The target was the PRD domain of the GlcA/glcB genes antiterminator from Staphylococcus carnosus: LVEIADDNVLQTIIEAMDIITHADRTVVDKDLMVALTDHILFAYKRIKQHQFIKNPFLIETKQLYSESYQIAVSVIEHLNKLLDIEFPEDEIGFIALHIASSKDDLSLH

The starting binder was a nanobody (VHH): EVQLVESGGGVVQPGGSLRLSCAASGFTISSLLLYWYRQAAGIERELIASILSNGRTMYVKSVKGRFTISRDNSENTMYLQMNSLRAEDTGLYYCATMNLSAYRSSDLAHWGQGTLVTVSS

Co-folded model of the target and the binder:
């Protein structure tokens, strides 16, 4: 599965991960980077194929994990511009949940 | 062979307490996001509590301070402790899991069948 996307898509995802690093003063660990990269690659593929998945926690994620959600919005804005795609809000919610599940989430303050 | 099985529901008077269990089999919950939902008759299922893989918990306003979600990864089970129960808490209670690492949408979430909680005077 390493070669499931072209180099431009993978590079763009890697650049987007820097947004999380700058937003979270604690170190973004390897597990988060791997999980987000994998998720975003498969989400990109789903969107290109008009396949959509529901995030059953989307509304609550926006309300309860709002800081993580705003970081996810920034990541997705970067990806949408560079990949010429429109990630649905359900996918923003999944990214926010990945961020909220990482160690030392700033939204706890 | 993947299953989530809720238990612990029953009939209780207002102000009473119940502890719901949700046991997973065929998969492990330790890295998963865990949820409790409830559904009253004629109403859409609503999320009431979540516990993330890092242990962070969140609750909707109507249950915050009264309900506690928890997980026991060694028993592969999640729990919902419900205190100070009210008539409005009556409904069918479902557990659910979400695997944010799933590659296919069919592997993303698993749902239980529900356990009935009735709060009546």
């Amino acid at each position: 599965l390493v070669e499931i996307a072209d180099d431009n898509v993978l590079q763009t995802i890697i650049e987007a991960m820097d947004i999380i690093t700058h937003a979270d003063r604690t170190v973004v660990d390897k597990d988060l980077m791997v999980a987000l990269t994998d998720h975003i690659l498969f989400a990109y593929k789903r969107i290109k194929q008009h396949q959509f998945i529901k995030n059953p926690f989307l509304i609550e994620t926006k309300q309860l994990y709002s800081e993580s959600y705003q970081i996810a919005v920034s990541v997705i804005e970067h990806l949408n511009k560079l990949l010429d795609i429109e990630f649905p809000e359900d996918e923003i919610g999944f990214i926010a949940l990945h961020i909220a599940s990482s160690k030392d989430d700033l939204s706890l303050h | 062979e993947v299953q989530l099985v809720e238990s612990g529901g029953g009939v209780v008077q207002p102000g009473g307490s119940l502890r719901l269990s949700c046991a997973a089999s065929g998969f492990t919950i330790s890295s998963l996001l865990l949820y409790w939902y409830r559904q009253a008759a004629g109403i859409e299922r609503e999320l009431i509590a979540s516990i993330l893989s890092n242990g962070r918990t969140m609750y909707v306003k109507s249950v915050k301070g009264r309900f506690t979600i928890s997980r026991d990864n060694s028993e592969n089970t999640m729990y919902l402790q419900m205190n100070s129960l009210r008539a409005e808490d009556t409904g069918l209670y479902y557990c659910a899991t979400m695997n944010l690492s799933a590659y296919r949408s069919s592997d993303l979430a698993h749902w239980g069948q529900g356990t009935l909680v009735t709060v009546s005077s």

Residues are numbered sequentially along each chain, not by an antibody scheme. All structures and outcomes here were computed, and none was measured at the bench.

The site combined helices and loops. In the starting model, the target's hydrophobic F57, F94 and L97 were covered by binder L33 and Y35 from CDR1 and M98, L100 and L108 from CDR3. CDR2 gathered around target Y65, and its N54 hydrogen-bonded to the backbone of target A100, S101 and S102. CDR3 also reached target F42 and I53, while the framework's L47 lay against target E60.

Step 1 made two CDR2 substitutions, L to T at position 52 and R to Y at position 56, and predicted binding stayed about the same. L52 had touched target Y65, A100 and S101, whereas the shorter threonine reached only S101. Y56 kept the arginine's contact with target Y65 and added target K103 and D105. Losses and gains may have cancelled, and the starting design was retained.

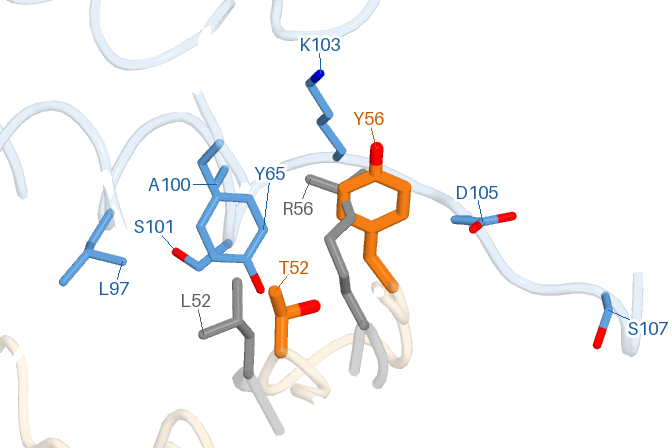
L to T at position 52 and R to Y at position 56 near target Y65, A100, S101, K103 and D105, with old side chains gray, new ones orange and target residues blue. Dashes in these pictures mark polar contacts in a single prediction; only those that persist from model to model count as bonds in the text.

Step 2, Y to S at position 103 in CDR3, gave lower predicted affinity than the best design so far. The tyrosine had rested on target F42, while serine found no lasting partner. It was probably too small to cover that aromatic ring, and the substitution was dropped.

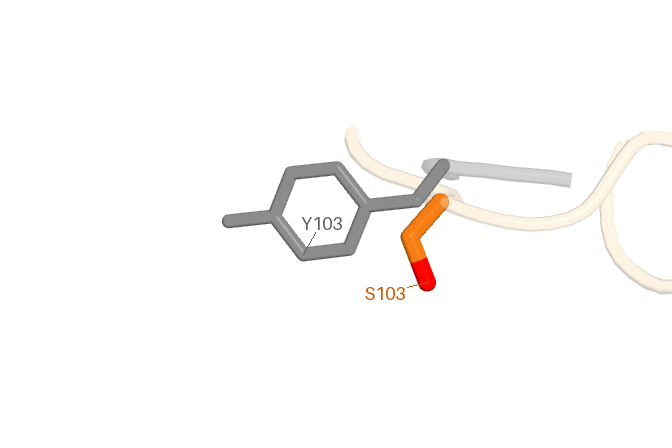
Y to S at position 103, with the old binder laid onto the new pose and no target residue close enough to be drawn.

In step 3, modelling R to W at position 56 with M to F at position 98 suggested poorer binding. R56 had lain against target Y65, and M98 against target F94 and L97. The variant could not be placed reliably on the target, so its contacts were unknown. Either rigid ring might have crowded the interface, and neither was kept.

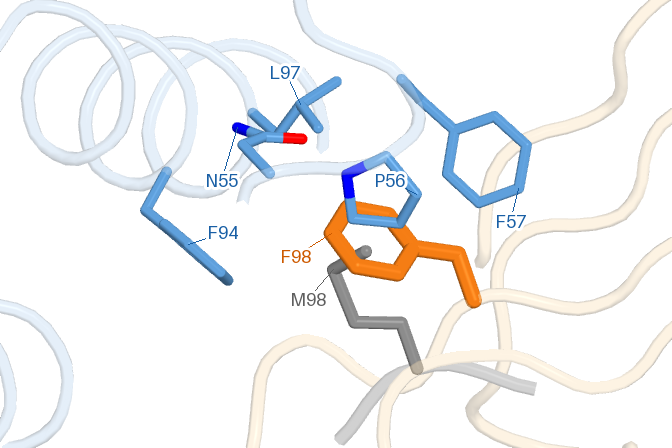
M to F at position 98 near target F57, F94 and L97.

Step 4, L to Q at position 52 alone, was predicted to hinder binding severely and was discarded. Leucine had offered a nonpolar surface to target Y65, A100 and S101; with glutamine, no dependable arrangement of the complex emerged. A plausible reason was the cost of burying a polar amide without hydrogen-bond partners.

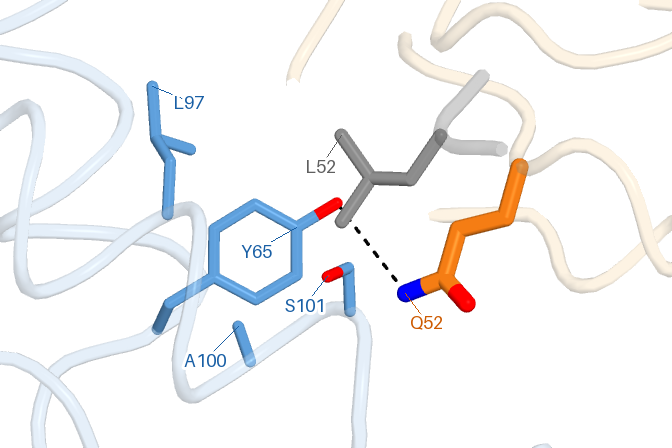
L to Q at position 52 near target Y65, A100 and S101.

Step 5, L to I at position 33 in CDR1, made the binder inferior to the best design so far in the prediction. Both isomers touched target L97, but the binder shifted. Its framework gained packing on target P56 and a salt bridge from E44 to target K54, while binder Y35, L47 and S50 lost their respective contacts with target F57, E60 and Y65. Isoleucine branches nearer the backbone, which may have altered the seating in this design. Leucine stayed.

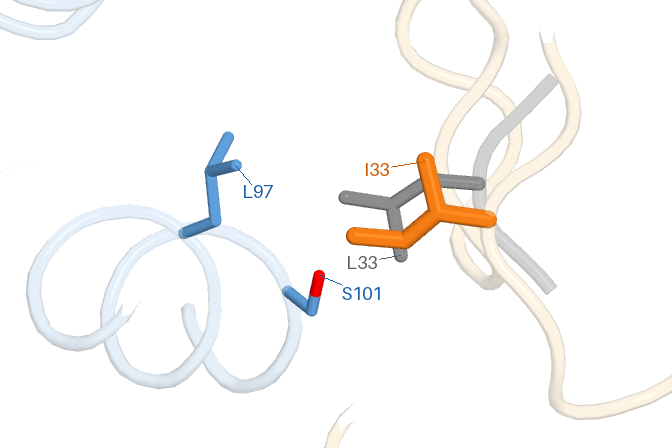
L to I at position 33 near target L97 and S101.

When step 6 applied Y to R at position 103 and S to Q at position 105, modelled binding strengthened. R103 still lay against target F42 and added a salt bridge to target D38. Arginine suits such a spot because its long chain can cover a ring while its tip meets a carboxylate. S105 had touched target I53, whereas the longer Q105 packed against target K54 and hydrogen-bonded to its backbone. The credit could not be divided, and this CDR3 pair became part of the best design so far.

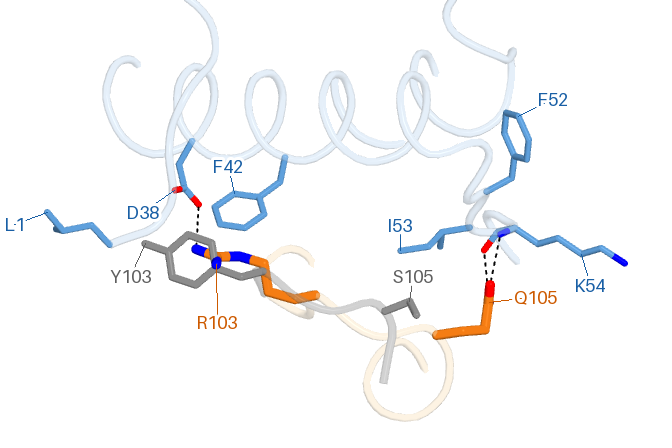
Y to R at position 103 and S to Q at position 105 near target D38, F42, I53 and K54.

Step 7, S to Y at position 50 in CDR2, gave far lower computed affinity. The small serine had hydrogen-bonded to target Y65, and the variant had no trustworthy placement. There was probably too little room for a second aromatic ring beside the target's, so serine remained.

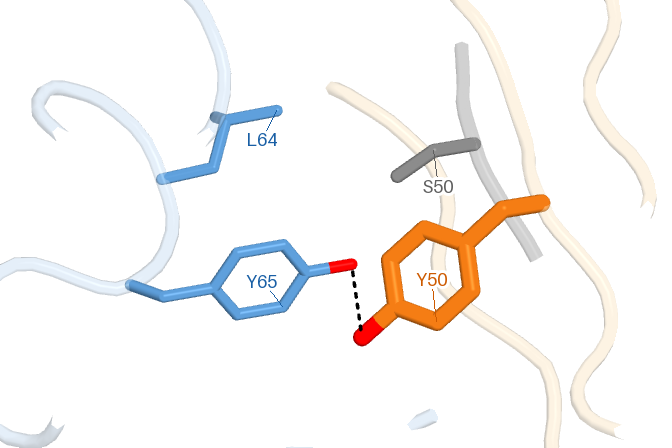
S to Y at position 50 near target L64 and Y65.

In step 8, the prediction for M to E at position 58 in CDR2 suggested better binding, and the substitution was carried forward. Glutamate lay against target L64 and Y65 just as methionine had. Its methylene groups can pack while the carboxylate faces water, but the unchanged contacts did not explain the gain.

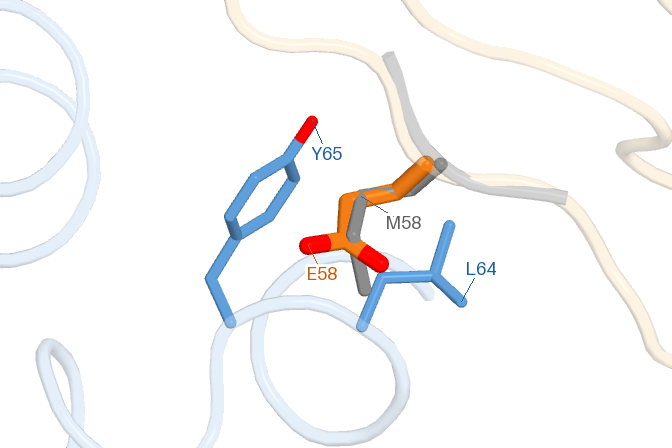
M to E at position 58 near target L64 and Y65.

Step 9, M to L at position 98 in CDR3, helped predicted binding slightly and was also kept. By then methionine touched target F57, F94 and L97, while leucine touched only F57. The benefit evidently did not come from wider contact. Perhaps the less flexible leucine settled more easily against this hydrophobic patch.

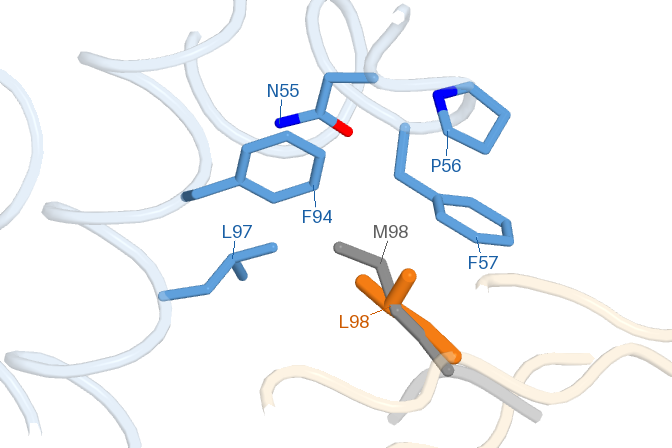
M to L at position 98 near target F57, F94 and L97.

Step 10 paired S to L at position 50 with Q to Y at position 105, leaving expected binding on par with the best design so far. L50 replaced the hydrogen bond to target Y65 with packing. Y105 still touched target I53, as the glutamine did by then, but lost both packing and the backbone hydrogen bond at target K54. New hydrogen bonds from the backbone of binder L100 to target H39 and H98 may have compensated. The pair was not adopted.

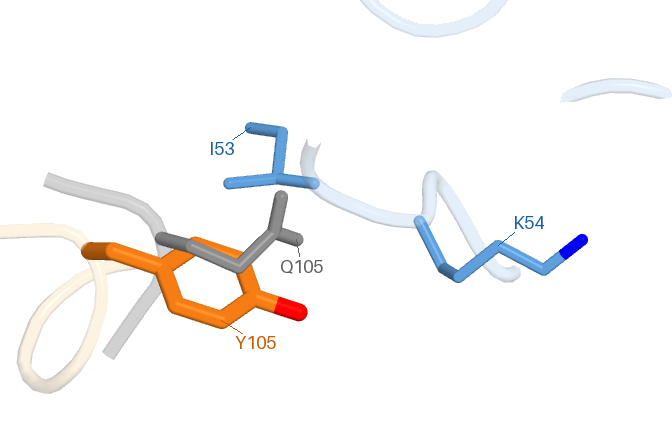
Q to Y at position 105 near target I53 and K54, with the old binder laid onto the new pose.

When step 11 applied L to I at position 33 to the updated design, predicted binding was essentially unchanged, and leucine was retained. Contact with target L97 persisted. Binder N54 gained a contact with target L106, while binder R103 let go of target D38 and F42. The contacts did not explain why that loss was tolerated, but the contrast with step 5 suggested that a substitution's effect depends on the surrounding sequence.

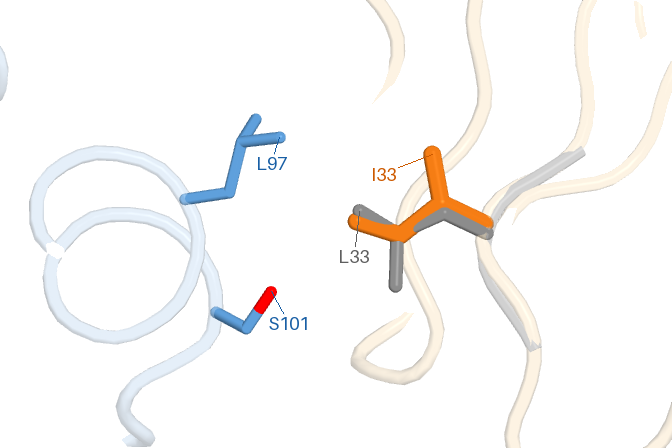
L to I at position 33 beside target L97 and S101.

Step 12, Q to W at position 105 with L to D at position 108, gave lower modelled affinity and was set aside. Tryptophan preserved the glutamine's contacts and added target P56. L108, however, had covered target P56 and F94, and aspartate only grazed F94. Placing a charge at that nonpolar surface was the likelier cause, although neither substitution was tested alone.

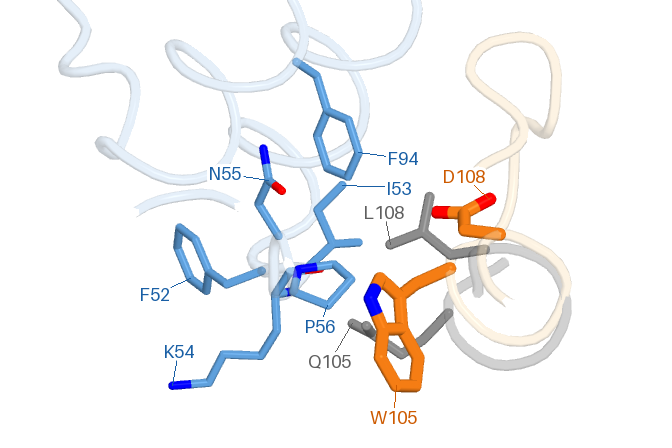
Q to W at position 105 and L to D at position 108 near target I53, K54, P56 and F94.

In step 13, modelling E to Q at position 58 with Q to E at position 105 suggested poorer binding. Q58 still lay against target L64 and Y65. E105 kept target I53 and the hydrogen bond to the backbone of target K54, but no longer packed against that lysine, and binder R103 lost its salt bridge to target D38. Removing one negative charge or adding the other could have been responsible, and both substitutions were dropped.

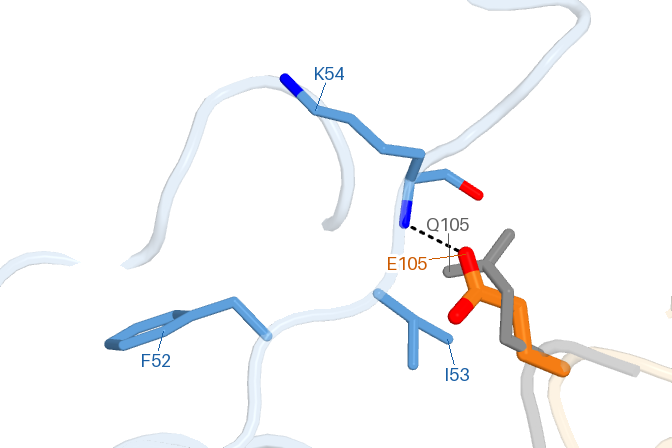
Q to E at position 105 near target F52, I53 and K54.

Step 14, R to Y at position 104 with Q to E at position 105, was predicted to hinder binding and was not kept. R104 had only brushed target I53, and tyrosine made no stable contact. E105 touched target I53 but lost its hold on target K54. Both variants carrying E105 thus fared worse, hinting that a carboxylate suited this spot poorly despite the nearby lysine, though it was never tested by itself.

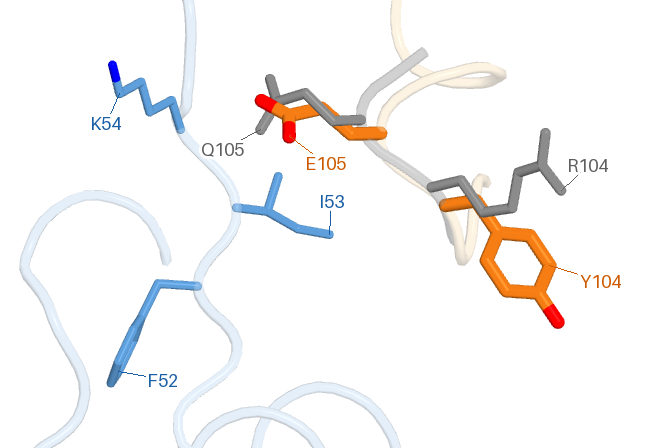
R to Y at position 104 and Q to E at position 105 near target F52, I53 and K54.

The best design overall came from step 9 and differed from the start by E58, L98, R103 and Q105. Its predicted binding was far better than that of the starting design, and its interface was modelled with moderate confidence.

Its sequence was: EVQLVESGGGVVQPGGSLRLSCAASGFTISSLLLYWYRQAAGIERELIASILSNGRTEYVKSVKGRFTISRDNSENTMYLQMNSLRAEDTGLYYCATLNLSARRQSDLAHWGQGTLVTVSS

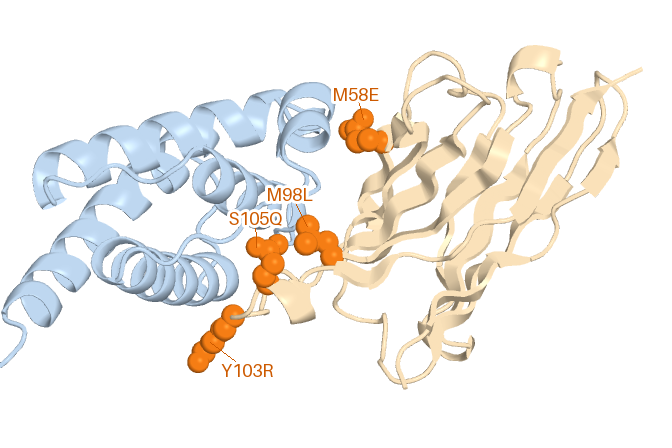
The whole final complex, with the target pale blue, the binder pale orange and the side chains that differ from the start as orange spheres.

Taken together, the predictions favored hydrophobic cover for target F57, F94 and L97: binder leucines at 33, 98, 100 and 108, supported by Y35, Y37 and W111. Around target Y65, they favored a modest side chain at binder position 50, leucine at 52 and glutamate over methionine at 58, with binder N54 hydrogen-bonding to the target backbone nearby. In CDR3, they favored arginine at 103, facing target D38 and F42, together with glutamine at 105 along target I53 and K54.

The predictions argued most strongly against tyrosine at binder position 50 and glutamine at 52, and also against shrinking 103 to serine. On the less certain evidence of paired substitutions, they disfavored acidic residues at 105 and 108 and large aromatic rings placed at 56 and 98 together.